The target was a histidine kinase from Enterobacteriaceae, possibly a single domain of it.

Target sequence: METNKTVQLDRLETSDMLMNWSHDLRCCSASLWLLLETMVSQEEEREHALITLVVKTLEEVNDKIVDFDTNKL

Starting minibinder: MTKEEFRERLRRYVPEDVASLEEIFRAMNEAYAEHGGDPEAEEEIALGASLAVLKRIMGPDDALDLMWPNRNS

Folding the sequences together gives this model.
């Protein structure tokens, strides 16, 4: 049966996909951190808080991706 | 809460079909202007923006799966 070779290829493709996702997430997170550093006015305070929550969420997802790649694959 | 209920709550504030990061954060700011002052709504707005960002990276189903709290799955 050829399914064992297919399963091994699926795991390699999954790990590559997860690492590409992690790279893109980290680039996006870094870009948003740079944006946050420019947002210092009182009028920007609310947007700053919302973008901070977005960054934290992206970091949490990245942590899940890295953890899955390390511990489940 | 079910994964579909989670998806629908986040769609309320940030549309799923936004094309760019600028549009995502614009939609987030518009939702905040309408629903700001409610901490639960503010969190859901940020999570909706996060989902929209993740969908640009990995596609809608994978993005939702990674954001979904793992209580029963």
């Amino acid at each position: 049966m050829e399914t064992n070779k297919t399963v091994q290829l699926d795991r390699l493709e999954t790990s590559d996909m997860l690492m590409n996702w992690s790279h893109d997430l980290r680039c996006c997170s870094a870009s948003l951190w740079l944006l946050l550093e420019t947002m210092v006015s009182q009028e920007e305070e609310r947007e700053h808080a919302l973008i901070t929550l977005v960054v934290k969420t992206l970091e949490e997802v990245n942590d899940k991706i890295v953890d899955f790649d390390t511990n489940k694959l | 809460m079910t994964k579909e209920e989670f998806r629908e709550r986040l769609r309320r504030y940030v549309p799923e079909d936004v094309a760019s990061l600028e549009e995502i954060f614009r939609a987030m700011n518009e939702a905040y202007a309408e629903h700001g002052g409610d901490p639960e709504a503010e969190e859901e707005i940020a999570l909706g923006a996060s989902l929209a960002v993740l969908k640009r990276i990995m596609g809608p189903d994978d993005a939702l799966d990674l954001m979904w709290p793992n209580r029963n799955s």

Every structure and outcome described here was computed, not measured in a laboratory.

The Y32R mutant, modelled in complex with the target, was seemingly a far weaker binder than the starting design, which served as the first baseline. In binder helix 2, Y32 had rested against target R46 and L50, whereas the mutant could not be placed reliably. Arginine probably brought an unwelcome positive charge beside both another arginine and a nonpolar leucine.

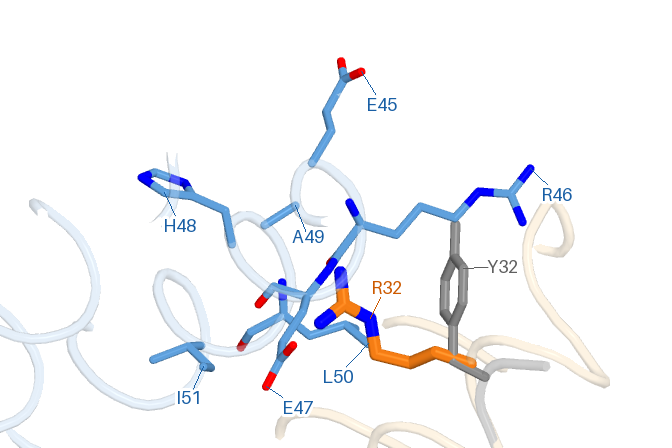
Y32R laid onto the earlier pose near target R46, E47 and L50, with the old side chain gray, the new one orange and target residues blue. Each close-up shows one of several predicted models, with close polar atoms joined by dashes; the discussion ignores those that don't recur across predictions.

Carrying E42H, the predicted complex appeared less stable than the baseline. E42, in binder helix 3, had only grazed target L50, and the mutant's position was uncertain. Losing a negative charge near target R46 may have mattered more than that faint contact.

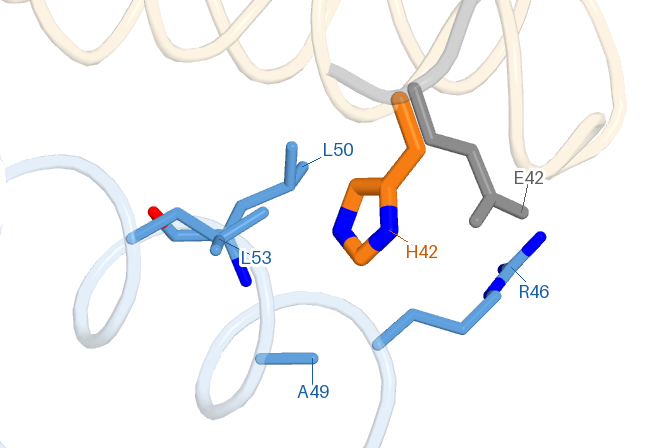
E42H beside target R46, L50 and L53.

The predicted consequence of S50V for complex formation was a loss. S50 of binder helix 3 had sat against target T57, and no dependable arrangement emerged with valine. The site may have needed serine's small size or its hydroxyl.

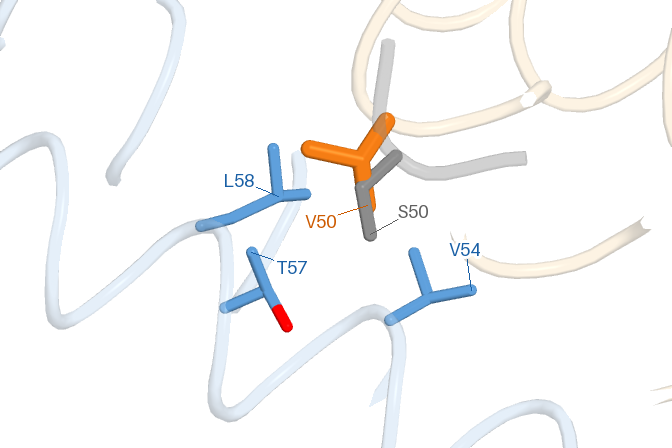
S50V with target V54, T57 and L58.

With M28D, predicted affinity worsened sharply. M28 had joined binder helix 2 to target L50, but the mutant's contacts could not be established. A short, charged aspartate would be costly to bury against leucine.

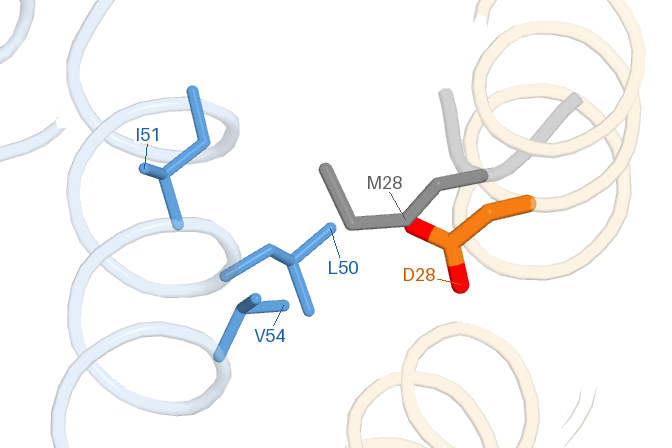
M28D laid onto the earlier pose near target L50, I51 and V54.

The M58W mutant was modelled as a much weaker binder. M58, in binder helix 3, had touched target W21. The mutant found no convincing fit, perhaps because a rigid ring system could not occupy the space of a flexible methionine.

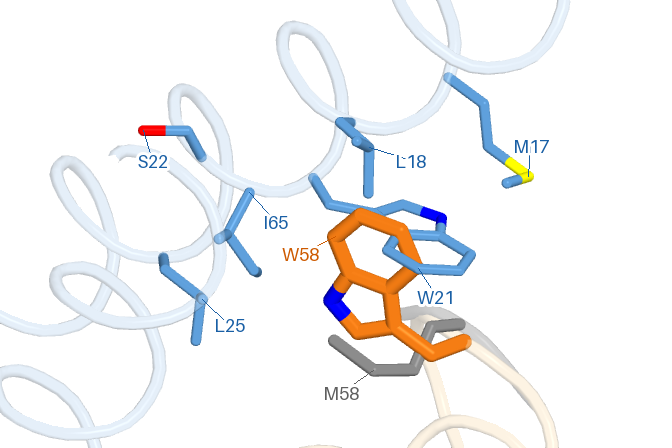
M58W superimposed on the earlier pose near target W21, L25 and I65.

With N29Y, the modelled complex appeared less stable than the baseline. N29 of binder helix 2 had lain against target E47 and hydrogen-bonded to it. The new geometry was unresolved, but tyrosine was probably too long to preserve that bond.

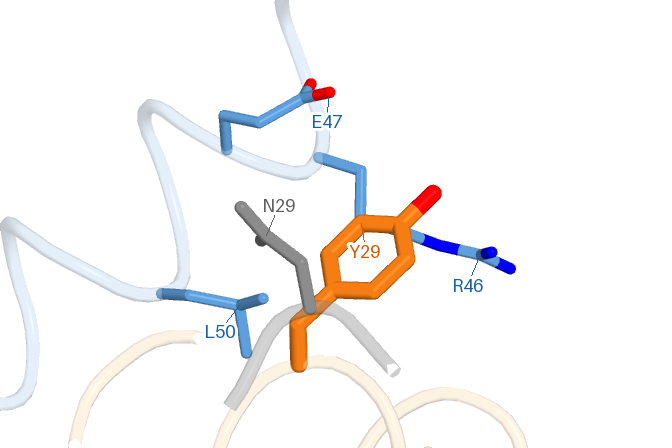
N29Y near target R46, E47 and L50.

For W68Y, the computed effect on binding was a loss. W68, in binder helix 4, had merely brushed target K64, and the mutant had no trustworthy placement. The contacts did not explain the result.

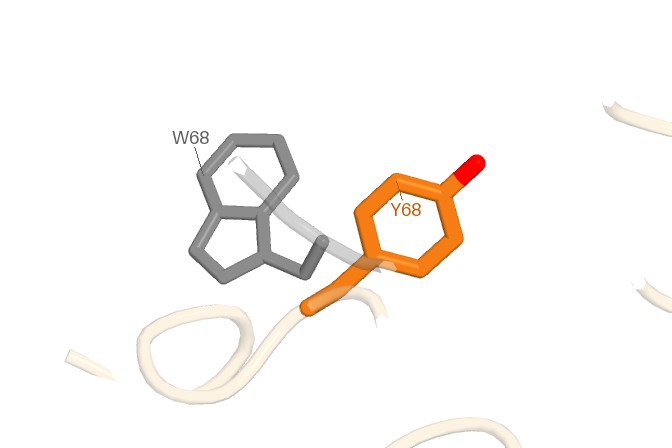
W68Y, with no target residue close enough to be drawn.

After M28W, expected affinity fell steeply. Methionine's contact with target L50 again gave way to an uncertain complex. Together with M28D, this suggested that the position needed a side chain both nonpolar and slender.

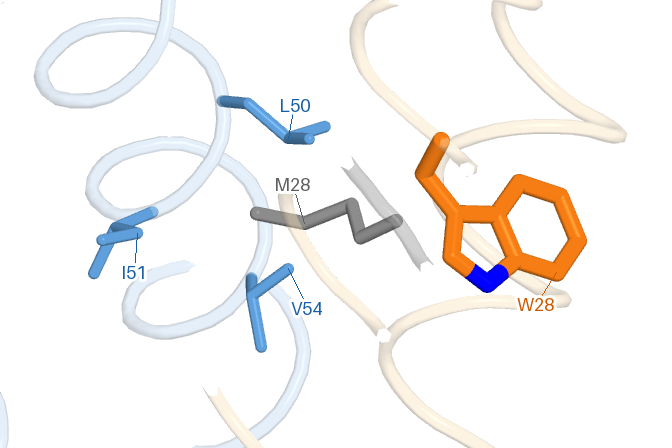
M28W beside target L50, I51 and V54.

The V53W mutant was seemingly a weaker binder when modelled with the target. V53 of binder helix 3 had met target L58, whereas tryptophan left the binding arrangement in doubt. Its bulk may have held the helices apart.

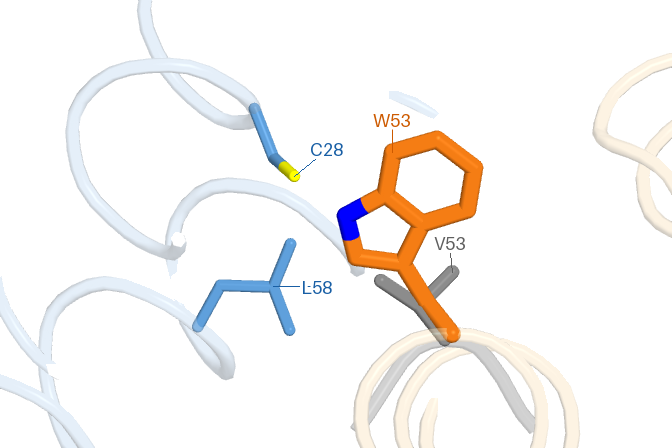
V53W near target C28 and L58.

Carrying Y32L, the predicted complex appeared more stable, and this mutant became the baseline. Leucine kept tyrosine's contacts with target R46 and L50 and added E47. Binder E42, I45 and A46 also closed onto target L50, although binder F25 lost target I51. A smaller nonpolar residue apparently let helices 2 and 3 gather around the target leucine.

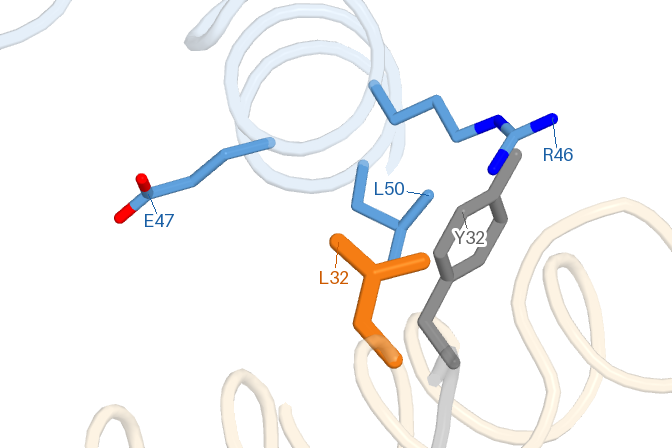
Y32L with target R46, E47 and L50.

The predicted consequence of A46V was a loss relative to the new baseline. In binder helix 3, valine retained alanine's contacts with target L50 and L53 and added V54. Binder L21 and F25 gained target C28 and I51, respectively, while binder L66 lost its packing against target K64. The added contacts brought no net benefit, possibly because the branched side chain shifted the binder.

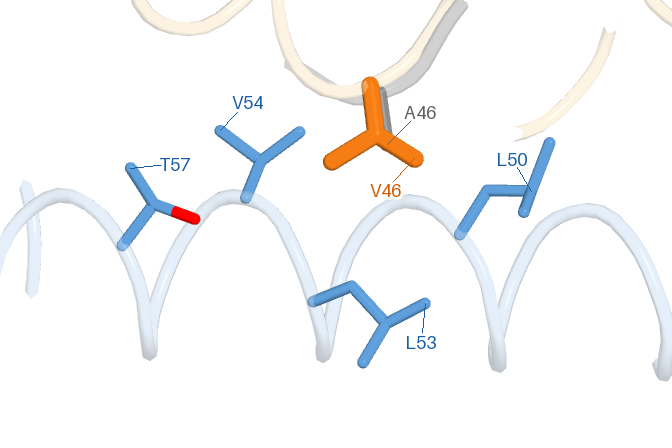
A46V among target L50, L53, V54 and T57.

With F25Y, predicted affinity was roughly maintained, and the baseline stood. In binder helix 2, phenylalanine had contacted target L32, whereas tyrosine reached target L35, M39 and I51. Binder E42 also lost target L50. One set of contacts seemed to have been exchanged for another of similar worth.

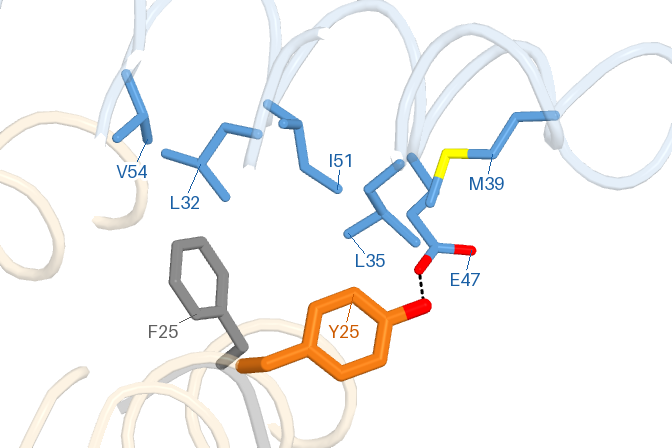
F25Y near target L32, L35, M39 and I51.

The F25L mutant, modelled with the target, was seemingly a stronger binder, and the edit joined Y32L in the baseline. Leucine preserved the contact with target L32, while binder L21 gained target C28 and L32. Removing the aromatic ring may have allowed this neighbour to approach.

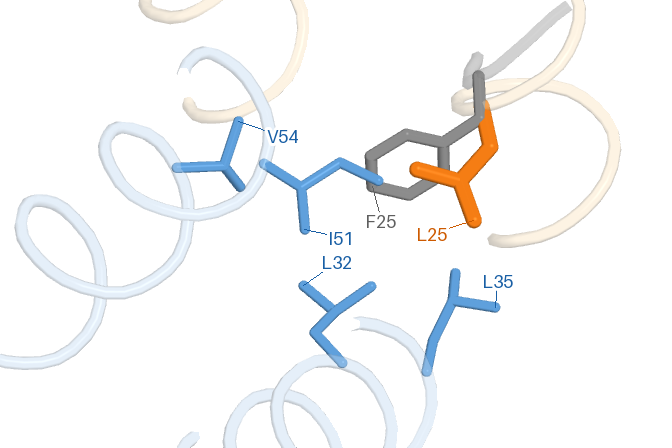
F25L near target L32, L35, I51 and V54.

Carrying L32E, the modelled complex appeared far less stable than the baseline. Glutamate still touched target R46 and L50 and formed a salt bridge with R46, but it lost target E47, and binder A46 lost target L50. The ion pair probably could not repay the cost of placing a carboxylate against leucine and near another glutamate.

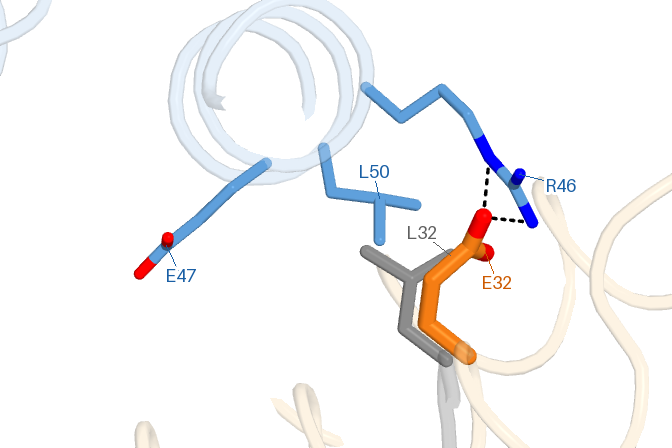
L32E with target R46, E47 and L50.

For S50I, the predicted effect on complex formation was a large loss. Serine had lain against target T57, but the isoleucine mutant could not be positioned with confidence. As with valine, a larger, branched residue lacking the hydroxyl seemed ill-suited.

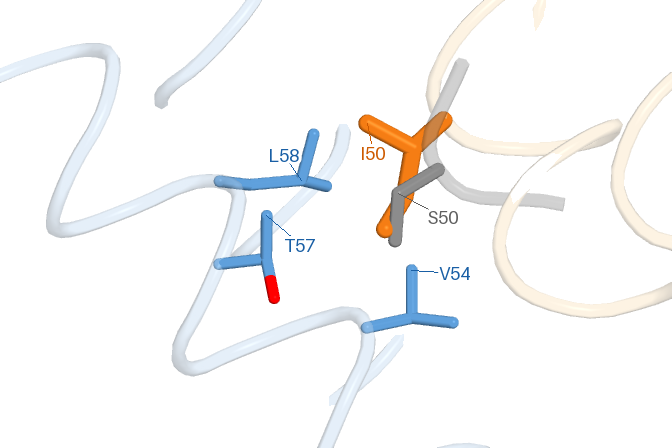
S50I beside target V54, T57 and L58.

After V53I, expected affinity was about the same, and the edit was not kept. Isoleucine retained valine's contact with target L58 and added target C28. The site apparently had room for an extra carbon, though not for tryptophan.

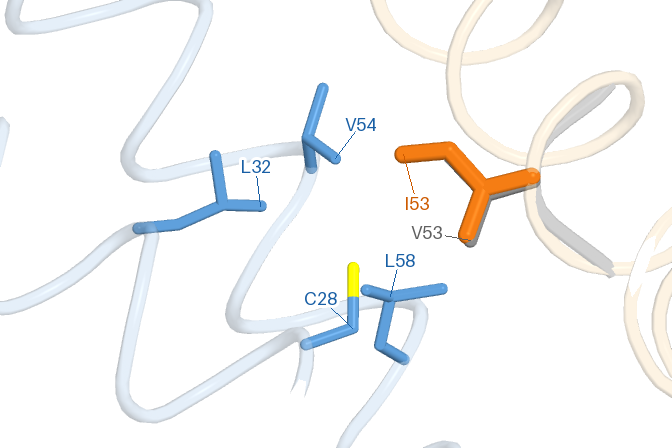
V53I near target C28, L32, V54 and L58.

The P69E mutant was modelled as a stronger binder, and the edit was retained. In binder helix 4, proline had made no persistent target contact, and glutamate only skimmed target K64. However, binder M67 gained target T57, and binder N70 hydrogen-bonded to target E60 and settled against K64. Binder L66 lost both its packing and its backbone hydrogen bond with that lysine. Because proline restricts the backbone, its removal may have let the helix rearrange, although a contribution from the new charge could not be excluded.

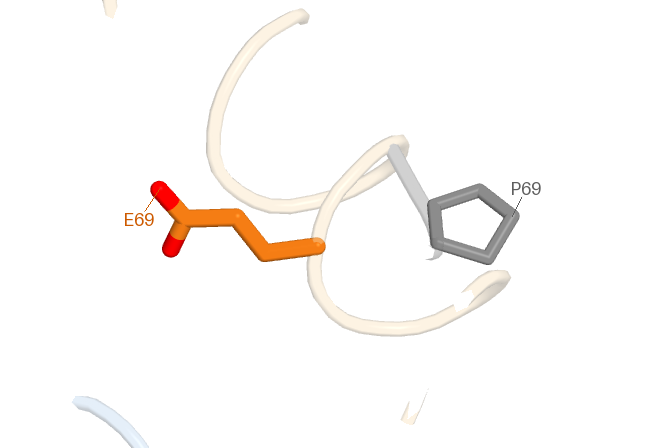
P69E, with the old binder laid onto the new pose and no target residue close enough to be drawn.

The best design overall combined F25L, Y32L and P69E. Its interface was modelled with confidence, and it was predicted to bind far better than the starting design.

Final sequence: MTKEEFRERLRRYVPEDVASLEEILRAMNEALAEHGGDPEAEEEIALGASLAVLKRIMGPDDALDLMWENRNS

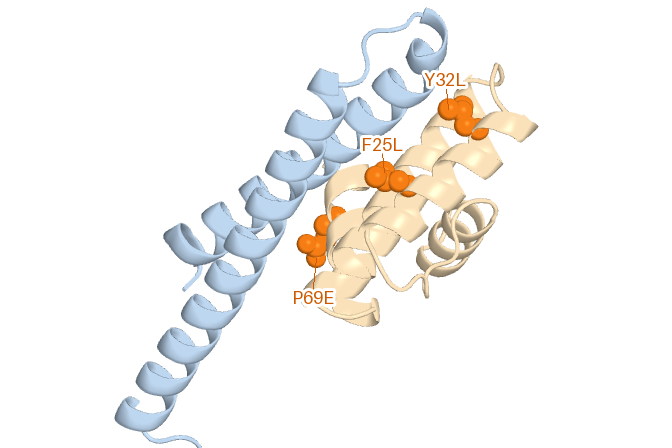
The whole final complex, with the target pale blue, the binder pale orange and side chains differing from the start as orange spheres.

Taken together, the predictions favored moderately sized nonpolar side chains against this target's helices. Binder M28, L32 and I45 surrounded target L50, binder L21 and L25 covered target L32, and valine or isoleucine at binder position 53 met target L58. Binder M58 lay against target W21, while binder L54, I57 and L66, which were never varied, extended the packing across target L25, V61 and I65. Small residues were preferred at binder positions 46 and 50, opposite target L53 and T57. Among polar residues, the favored design paired binder N29 with target E47, binder E42 with target R46 in a salt bridge, and binder N70 with target E60, with glutamate in place of proline at binder position 69.

The binder changes that the predictions disfavored were a charge of either sign at 32, aspartate at 28, tryptophan at 28, 53 or 58, branched residues at 46 or 50, histidine at 42, and tyrosine at 29 or 68. An added contact, even a salt bridge, did not ensure better predicted binding, and each retained edit was accompanied by new contacts from other binder residues.